The target was a DUF4412 domain-containing protein from Bacteroidota.

Target sequence: MKKYFFLFALALPLSLWAQYLLPNEEIIYSFETKAGKKMTLVKDKQDEYIQYRFGSKNHVDMEFPAERTKDSWKKFKYKSYMRGGGKQNAAMELNYLTFTNKGYQYQLYKTYYAEDGSYNTGITVTDSKGKETEIPGIYKTIKGCICNLEESALIEKEDTGL

Starting nanobody, numbered sequentially: QLQLVESGGGLVQAGGSLRLSCTASGFTLIMGWFRQGPGKEREFVASIDWMRDKTYYADSVKGRFTISRDNAKNTLYLQMNSLKSEDTAVYYCAANPRVVPRPPTKESDFAYWGKGTRVTVSS

The predicted pose of the binder on its target:
């Protein structure tokens, strides 16, 4: 008696995030770029590492840091500034995450200025000669918040003195 | 009212060095230096953006001038090396408690100004 194998066509997920998300990971912050790429900032659910990922749907262009260790948290610098609005001073909310990879500075940003109603996210990449390249994100594609890093004891922060 | 007080100006020989200081009465996000030479319009020299961790320089001073900031003292510095007679000017400290969406290199990017300190470079 020969058994016939019934072939099912499995439906693949319609959307693949910045290449992958491991079972032990959660997303801190992600967005899609206007150029069709994706940025994903992830951490281990037990805080064993943090990692920045950038790439296309099927290809990771960069992972930083490459090592998934506790030391990865020290590779990033977090800054934030928030001012509530009033009649004389418009509100603003500024969040920046910065790292250096192979001589390039990467600054991930999420900004809000009530004065002109502007909301922006993206990445500014600065080369060793100070030339800046802007990678604008699509604001409505944001998931998570860089601001969740404010409460982390593991990430390096710069004190504003405010 | 944010107040800015410059110091460190003076007379120096060409090829020499001078360090300017500017003390702010409160925290600011953007600080910079402008200068006005005899018979000239005020021009950008250098600026620092605390949020972006970035410094900016006019082409005429790149490699000779270094801007830095001590946040604990609310003090901005301009280290001026290899001074030329063309560097003779009144140097103005400028600040903005707000971040601008671009490199802060224009006078309109700065809301508060000091009274200036004179630098004279002799041949």
């Amino acid at each position: 008696m020969k058994k016939y194998f019934f072939l099912f066509a499995l439906a693949l997920p319609l959307s693949l995030w910045a290449q992958y998300l491991l079972p032990n990971e959660e997303i801190i912050y992600s967005f899609e770029t206007k150029a069709g790429k994706k940025m994903t900032l992830v951490k281990d659910k037990q805080d064993e590492y943090i990692q920045y990922r950038f790439g296309s749907k099927n290809h990771v262009d960069m992972e930083f840091p490459a090592e998934r260790t506790k030391d990865s948290w020290k590779k990033f610098k977090y800054k934030s500034y928030m001012r509530g609005g009033g009649k004389q001073n418009a509100a603003m909310e500024l969040n920046y995450l910065t790292f250096t990879n192979k001589g390039y500075q990467y600054q991930l940003y999420k900004t809000y200025y009530a004065e002109d109603g502007s909301y922006n996210t993206g990445i500014t990449v600065t080369d060793s000669k100070g030339k800046e390249t802007e990678i604008p994100g699509i604001y409505k594609t944001i998931k998570g918040c860089i601001c969740n890093l404010e409460e982390s004891a593991l990430i390096e922060k710069e004190d504003t003195g405010l | 009212q944010l107040q800015l007080v410059e110091s460190g100006g003076g007379l120096v020989q060409a090829g020499g060095s001078l360090r300017l200081s500017c003390t702010a009465s409160g925290f600011t996000l953007i600080m910079g230096w402008f200068r006005q030479g005899p018979g000239k319009e005020r021009e950008f020299v250098a600026s620092i953006d605390w949020m972006r961790d970035k410094t900016y320089y006019a082409d005429s001073v790149k490699g000779r001038f270094t801007i830095s900031r001590d946040n604990a003292k609310n003090t901005l510095y301009l280290q001026m090396n290899s001074l030329k007679s063309e560097d003779t000017a009144v140097y103005y400290c400028a600040a903005n408690p707000r971040v601008v969406p671009r490199p802060p290199t224009k006078e309109s990017d700065f809301a508060y100004w000091g009274k200036g300190t004179r630098v004279t470079v002799s041949s």

Nothing was measured experimentally; all structures and outcomes are computed predictions.

The first round changed binder arginine 52 to glutamate. Carrying this replacement, the nanobody was predicted to attach far less firmly. Arg52 had rested against the target's Gln107, whereas the variant could not be placed reliably. The new negative charge may have been repelled by the target's nearby Glu132.

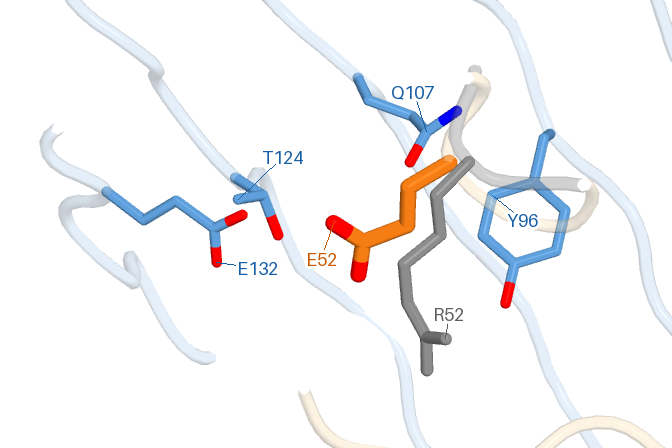
Arginine 52 (gray) to glutamate (orange), overlaid on the earlier pose, with target residues Tyr96, Gln107, Thr124 and Glu132 in blue. Throughout, dashed lines are the polar contacts of just the one model drawn; the description keeps to bonds found in a majority of the models.

For methionine 51 to aspartate, the predicted change in binding was a large decrease. Met51 had packed against the target's Lys79, Leu94 and Tyr96, and its backbone had hydrogen-bonded to Gln107. No dependable complex emerged with aspartate, whose short, charged side chain probably suited this largely nonpolar patch poorly.

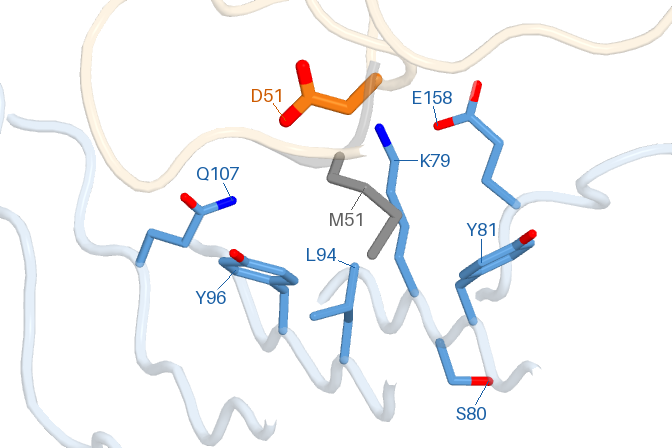
Methionine 51 to aspartate, overlaid on the earlier pose, near target Lys79, Leu94, Tyr96 and Gln107.

Lysine 54 to leucine was examined next, and the result was a loss of predicted binding relative to the starting design. Lys54 had formed a hydrogen bond with the target's Thr126 and a salt bridge with Glu132. A leucine side chain could supply neither, a plausible cause, although the variant's position on the target was uncertain.

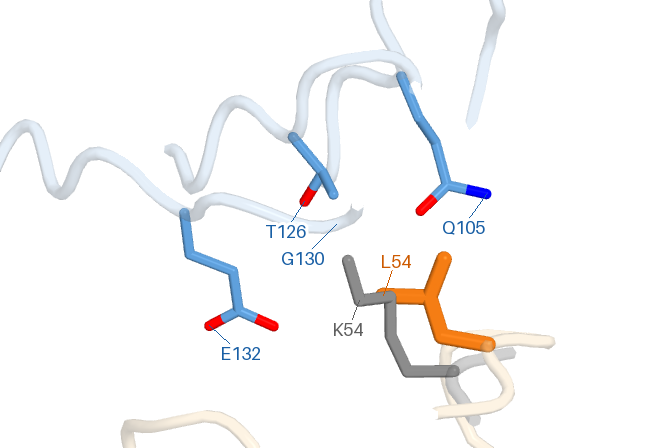
Lysine 54 to leucine, beside target Gln105, Thr126 and Glu132.

With methionine 51 to isoleucine, computed affinity declined, and the starting design remained the current lead. The variant had no convincing binding mode. Isoleucine is nonpolar but branches close to the backbone, and in this sequence it may have fitted the target's Leu94 and Tyr96 less readily than flexible methionine.

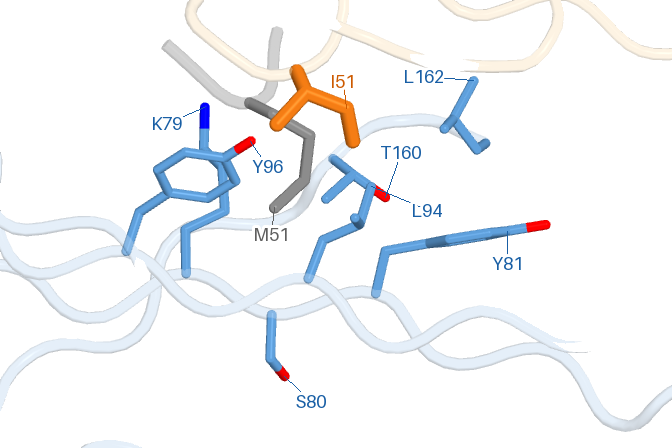
Methionine 51 to isoleucine, among target Lys79, Tyr81, Leu94 and Tyr96.

Modeling suggested that, on changing proline 103 to alanine, the binder gained greatly in affinity. Pro103 had only grazed the target's Glu132, whereas Ala103 formed a backbone hydrogen bond to it. Proline lacks an amide hydrogen and restricts the chain, so alanine probably freed the backbone to pair with the target.

Elsewhere, binder Phe27 reached target Met92, and binder Trp50 traded packing on Lys79 for packing on Leu162 and a hydrogen bond to the Thr160 backbone. The binder's Met51 lost its bond to Gln107, and its Asp53 lost a salt bridge to Lys77. This variant became the current lead.

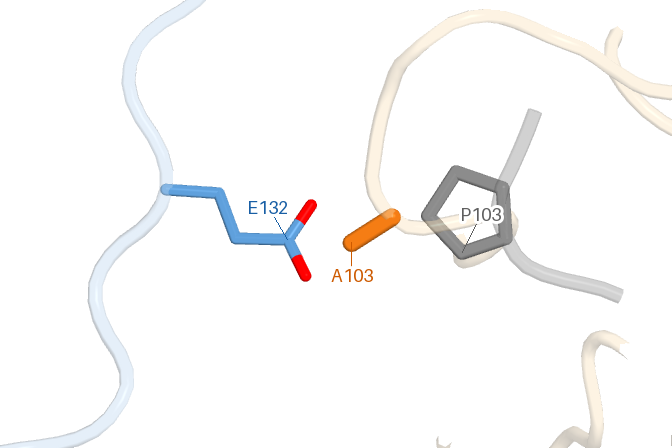
Proline 103 to alanine, next to target Glu132.

The next round combined isoleucine 30 to leucine with tryptophan 50 to isoleucine. Carrying both, the binder was expected to hold more firmly, and both were kept. Position 30 made no lasting target contact before or after. Ile50 gave up the hydrogen bond to the target's Thr160 but still lay against Leu162, which binder Leu29 now also touched. A smaller side chain may have let the loops settle around Leu162, but neither replacement could be credited alone.

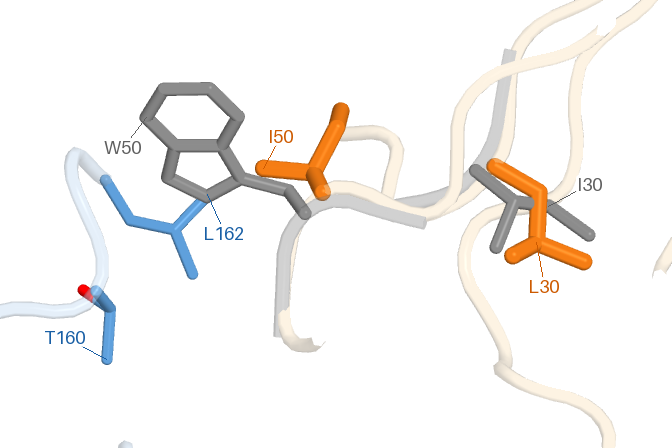
Tryptophan 50 to isoleucine and isoleucine 30 to leucine, with target Thr160 and Leu162.

For tyrosine 56 to aspartate together with arginine 98 to tyrosine, the computed change in binding was a steep decrease. Tyr56 had packed against and hydrogen-bonded to the target's Glu132; aspartate made no stable contact. Arg98 had lain on target Tyr113, formed salt bridges with Glu115 and Asp116, and hydrogen-bonded to Ser118. Tyr98 touched Tyr113 and Asp116 and hydrogen-bonded to Glu115, but offered no complementary charge. Binder Leu29 and Ile50 also left Leu162. Either replacement could have been responsible.

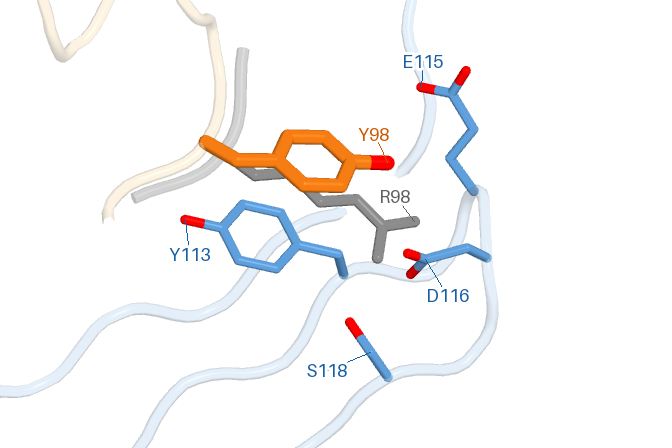
Arginine 98 to tyrosine, facing target Tyr113, Glu115, Asp116 and Ser118.

Arginine 52 to glutamine was examined with arginine 98 to valine, and the result was a large predicted loss relative to the current lead. In that lead, Arg52 paired with the target's Glu132, and Arg98 with Glu115 and Asp116. The variant found no trustworthy placement, plausibly because neutral side chains could not sustain these salt bridges.

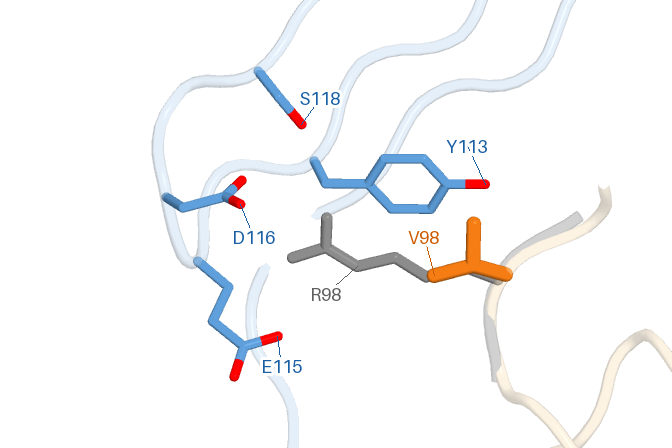
Arginine 98 to valine, overlaid on the earlier pose, with target Tyr113, Glu115, Asp116 and Ser118.

With arginine 52 to tyrosine and tyrosine 56 to asparagine, modeled affinity fell far below that of the current lead. The bound arrangement was unresolved, but both original residues had engaged the target's Glu132. Removing a positive charge and shortening a hydrogen-bonding side chain probably weakened the grip on that glutamate.

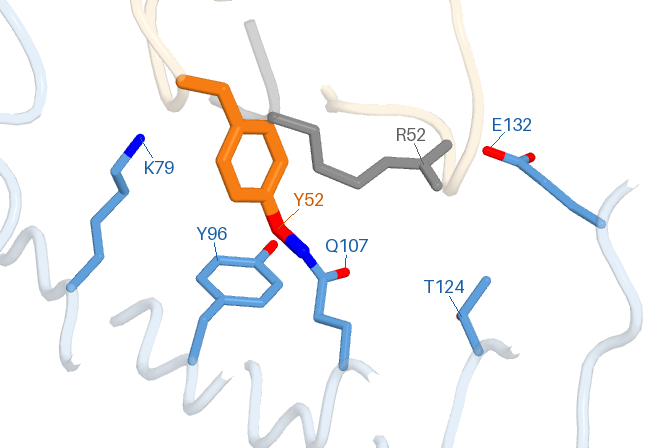
Arginine 52 to tyrosine, near target Tyr96, Gln107 and Glu132.

Modeling indicated that, on changing phenylalanine 27 to tyrosine, the binder lost affinity. Phe27 had nestled against the target's Tyr81, Met92 and Leu162. Tyrosine kept Tyr81 and Met92, added a hydrogen bond to Tyr81 and reached Arg83, but left Leu162, while binder Leu29 parted from target Leu94. The new bond apparently did not repay the lost nonpolar packing.

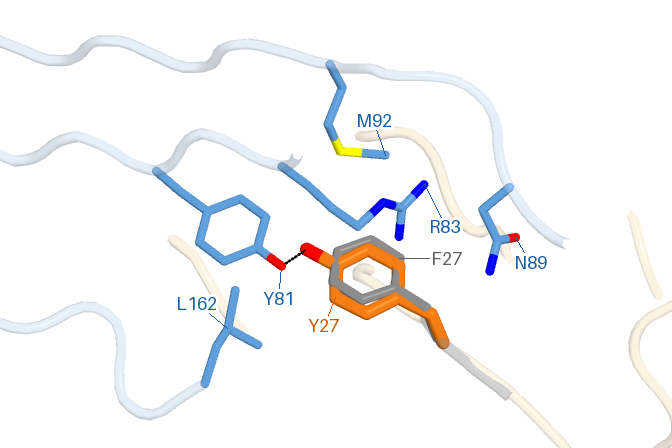
Phenylalanine 27 to tyrosine, among target Tyr81, Arg83, Met92 and Leu162.

Carrying the replacement of arginine 102 to valine, the binder was predicted to attach more firmly. Despite its charge, Arg102 had merely brushed the target's Glu132 and Glu134. Valine packed along Glu132, Thr133 and Glu134, suggesting that a compact side chain fitted this strand better. Although binder Leu29 lost contact with Leu94 and binder Lys54 its hydrogen bond to Thr126, the variant became the current lead.

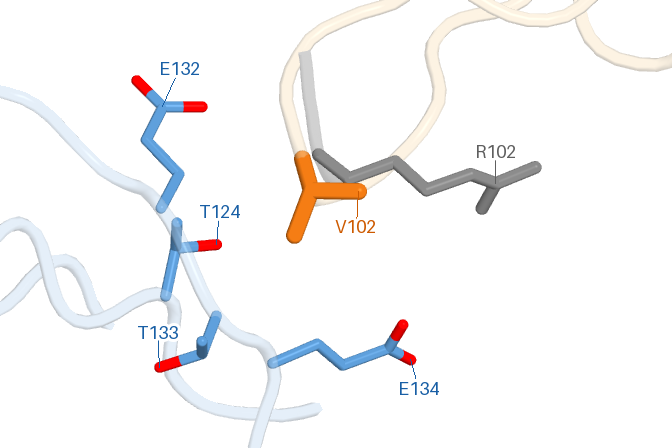
Arginine 102 to valine, alongside target Glu132, Thr133 and Glu134.

For phenylalanine 27 to glutamate with arginine 98 to tyrosine, the predicted change in binding was a large decrease. Glu27 exchanged packing on the target's Tyr81 and Met92 for a hydrogen bond to Tyr81 and a salt bridge to Arg83. Tyr98 retained only the contact with target Tyr113. The new polar interactions seemed a poor return for the aromatic packing and the arginine's network.

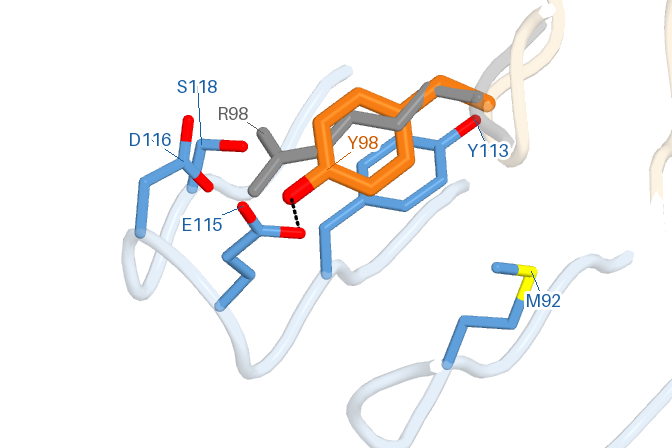
Arginine 98 to tyrosine, with target Met92, Tyr113, Glu115, Asp116 and Ser118.

Phenylalanine 27 to isoleucine was examined with proline 101 to leucine, giving a heavy loss of computed binding against the current lead. Ile27 scarcely reached the target's Tyr81 and Arg83 and no longer met Met92. Leu101 stayed on target Tyr109 and touched Asn120, but lost proline's packing on Glu134 and backbone hydrogen bond to Thr124. The neighboring binder Val102 also slipped from Glu132. Altered shape at either site may have unseated the loops.

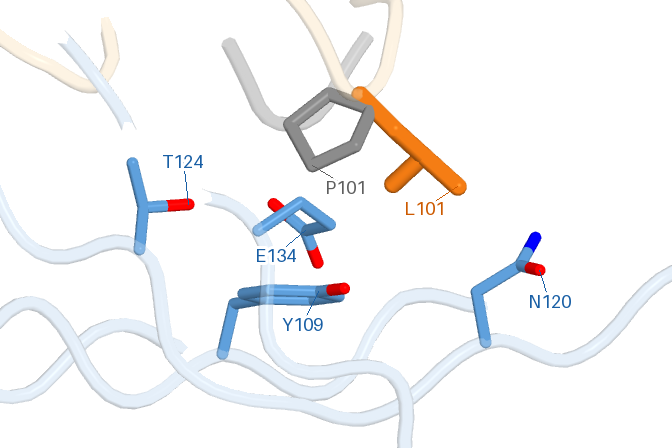
Proline 101 to leucine, near target Tyr109, Asn120, Thr124 and Glu134.

With arginine 52 to lysine and valine 102 to glutamate, predicted affinity declined. Lys52 preserved the salt bridge to the target's Glu132 and still touched Gln107, but lacked arginine's hydrogen bond to Gln107 and packing on Tyr96. Glu102 gained a hydrogen bond to the backbone of target Glu134 while leaving Glu132, and binder Lys54 lost its bond to Gln105. Loss of the flat guanidinium group, an acid placed beside acids, or both could explain the decline.

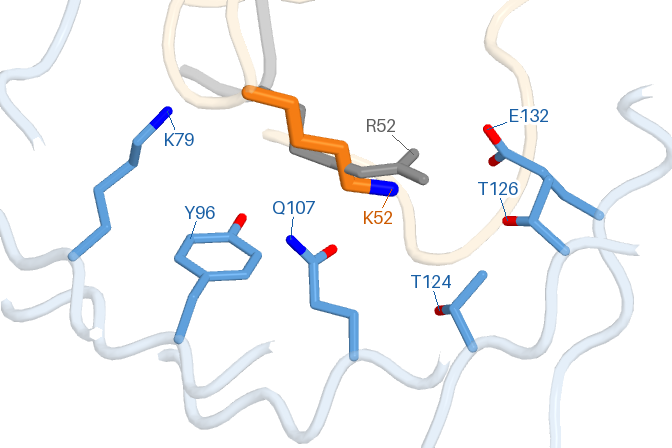
Arginine 52 to lysine, beside target Tyr96, Gln107 and Glu132.

Modeling suggested that, on changing methionine 51 to isoleucine and glutamate 107 to proline, the binder retained about the same affinity, and the current lead stood. Ile51 kept the backbone hydrogen bond to the target's Lys79 and the packing on Tyr81, Leu94, Tyr96, Thr160 and Leu162, though not on Lys79. Binder position 107 had no persistent contact in either form. Binder Phe27 gained Arg83, while binder Leu29 lost Leu162. The contacts did not settle why isoleucine was tolerated now, since both the intervening replacements and Pro107 distinguished this round from its earlier test.

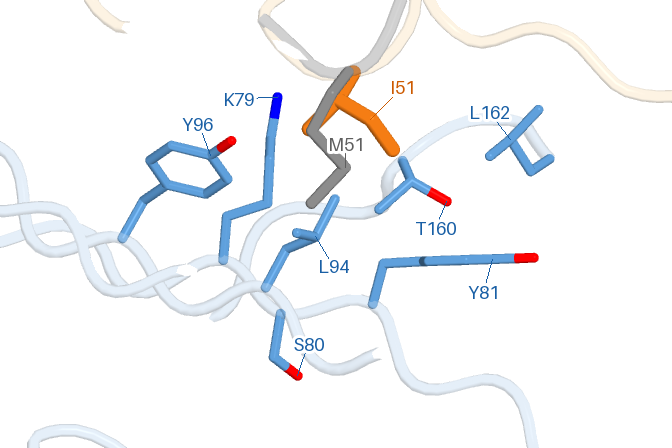
Methionine 51 to isoleucine, surrounded by target Lys79, Tyr81, Leu94, Tyr96, Thr160 and Leu162.

The best design of the series carried isoleucine 30 to leucine, tryptophan 50 to isoleucine, arginine 102 to valine and proline 103 to alanine. Its interface was modeled with confidence, and it was predicted to bind far better than the starting nanobody.

Final sequence: QLQLVESGGGLVQAGGSLRLSCTASGFTLLMGWFRQGPGKEREFVASIDIMRDKTYYADSVKGRFTISRDNAKNTLYLQMNSLKSEDTAVYYCAANPRVVPVAPTKESDFAYWGKGTRVTVSS

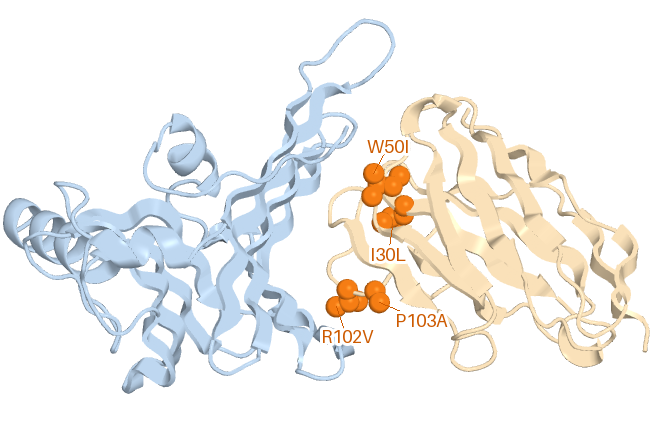
The final complex, with the target in pale blue, the binder in pale orange and side chains differing from the start as orange spheres.

Overall, the predictions favored a binder that met the target's acidic sites with positive charges and hydrogen-bond donors: Arg52, Lys54 and Tyr56 around target Glu132, and Arg98 at Glu115 and Asp116. Along the target strand from Glu132 to Glu134, they favored compact binder residues, namely Pro101, Val102 and an Ala103 whose backbone was free to bond. The target's nonpolar surface, including Tyr81, Met92, Leu94, Tyr96 and Leu162, was best served by binder Phe27, Leu29, Ile50 and Met51, with isoleucine at 51 tolerated in only one setting. The preferences at positions 50, 56, 98 and 101 rested on paired replacements, and Leu29 was never varied. The predictions argued against acids at 51 or 52, leucine at 54, proline at 103, neutralizing Arg52 or Arg98, and trading nonpolar packing at 27 for polar bonds.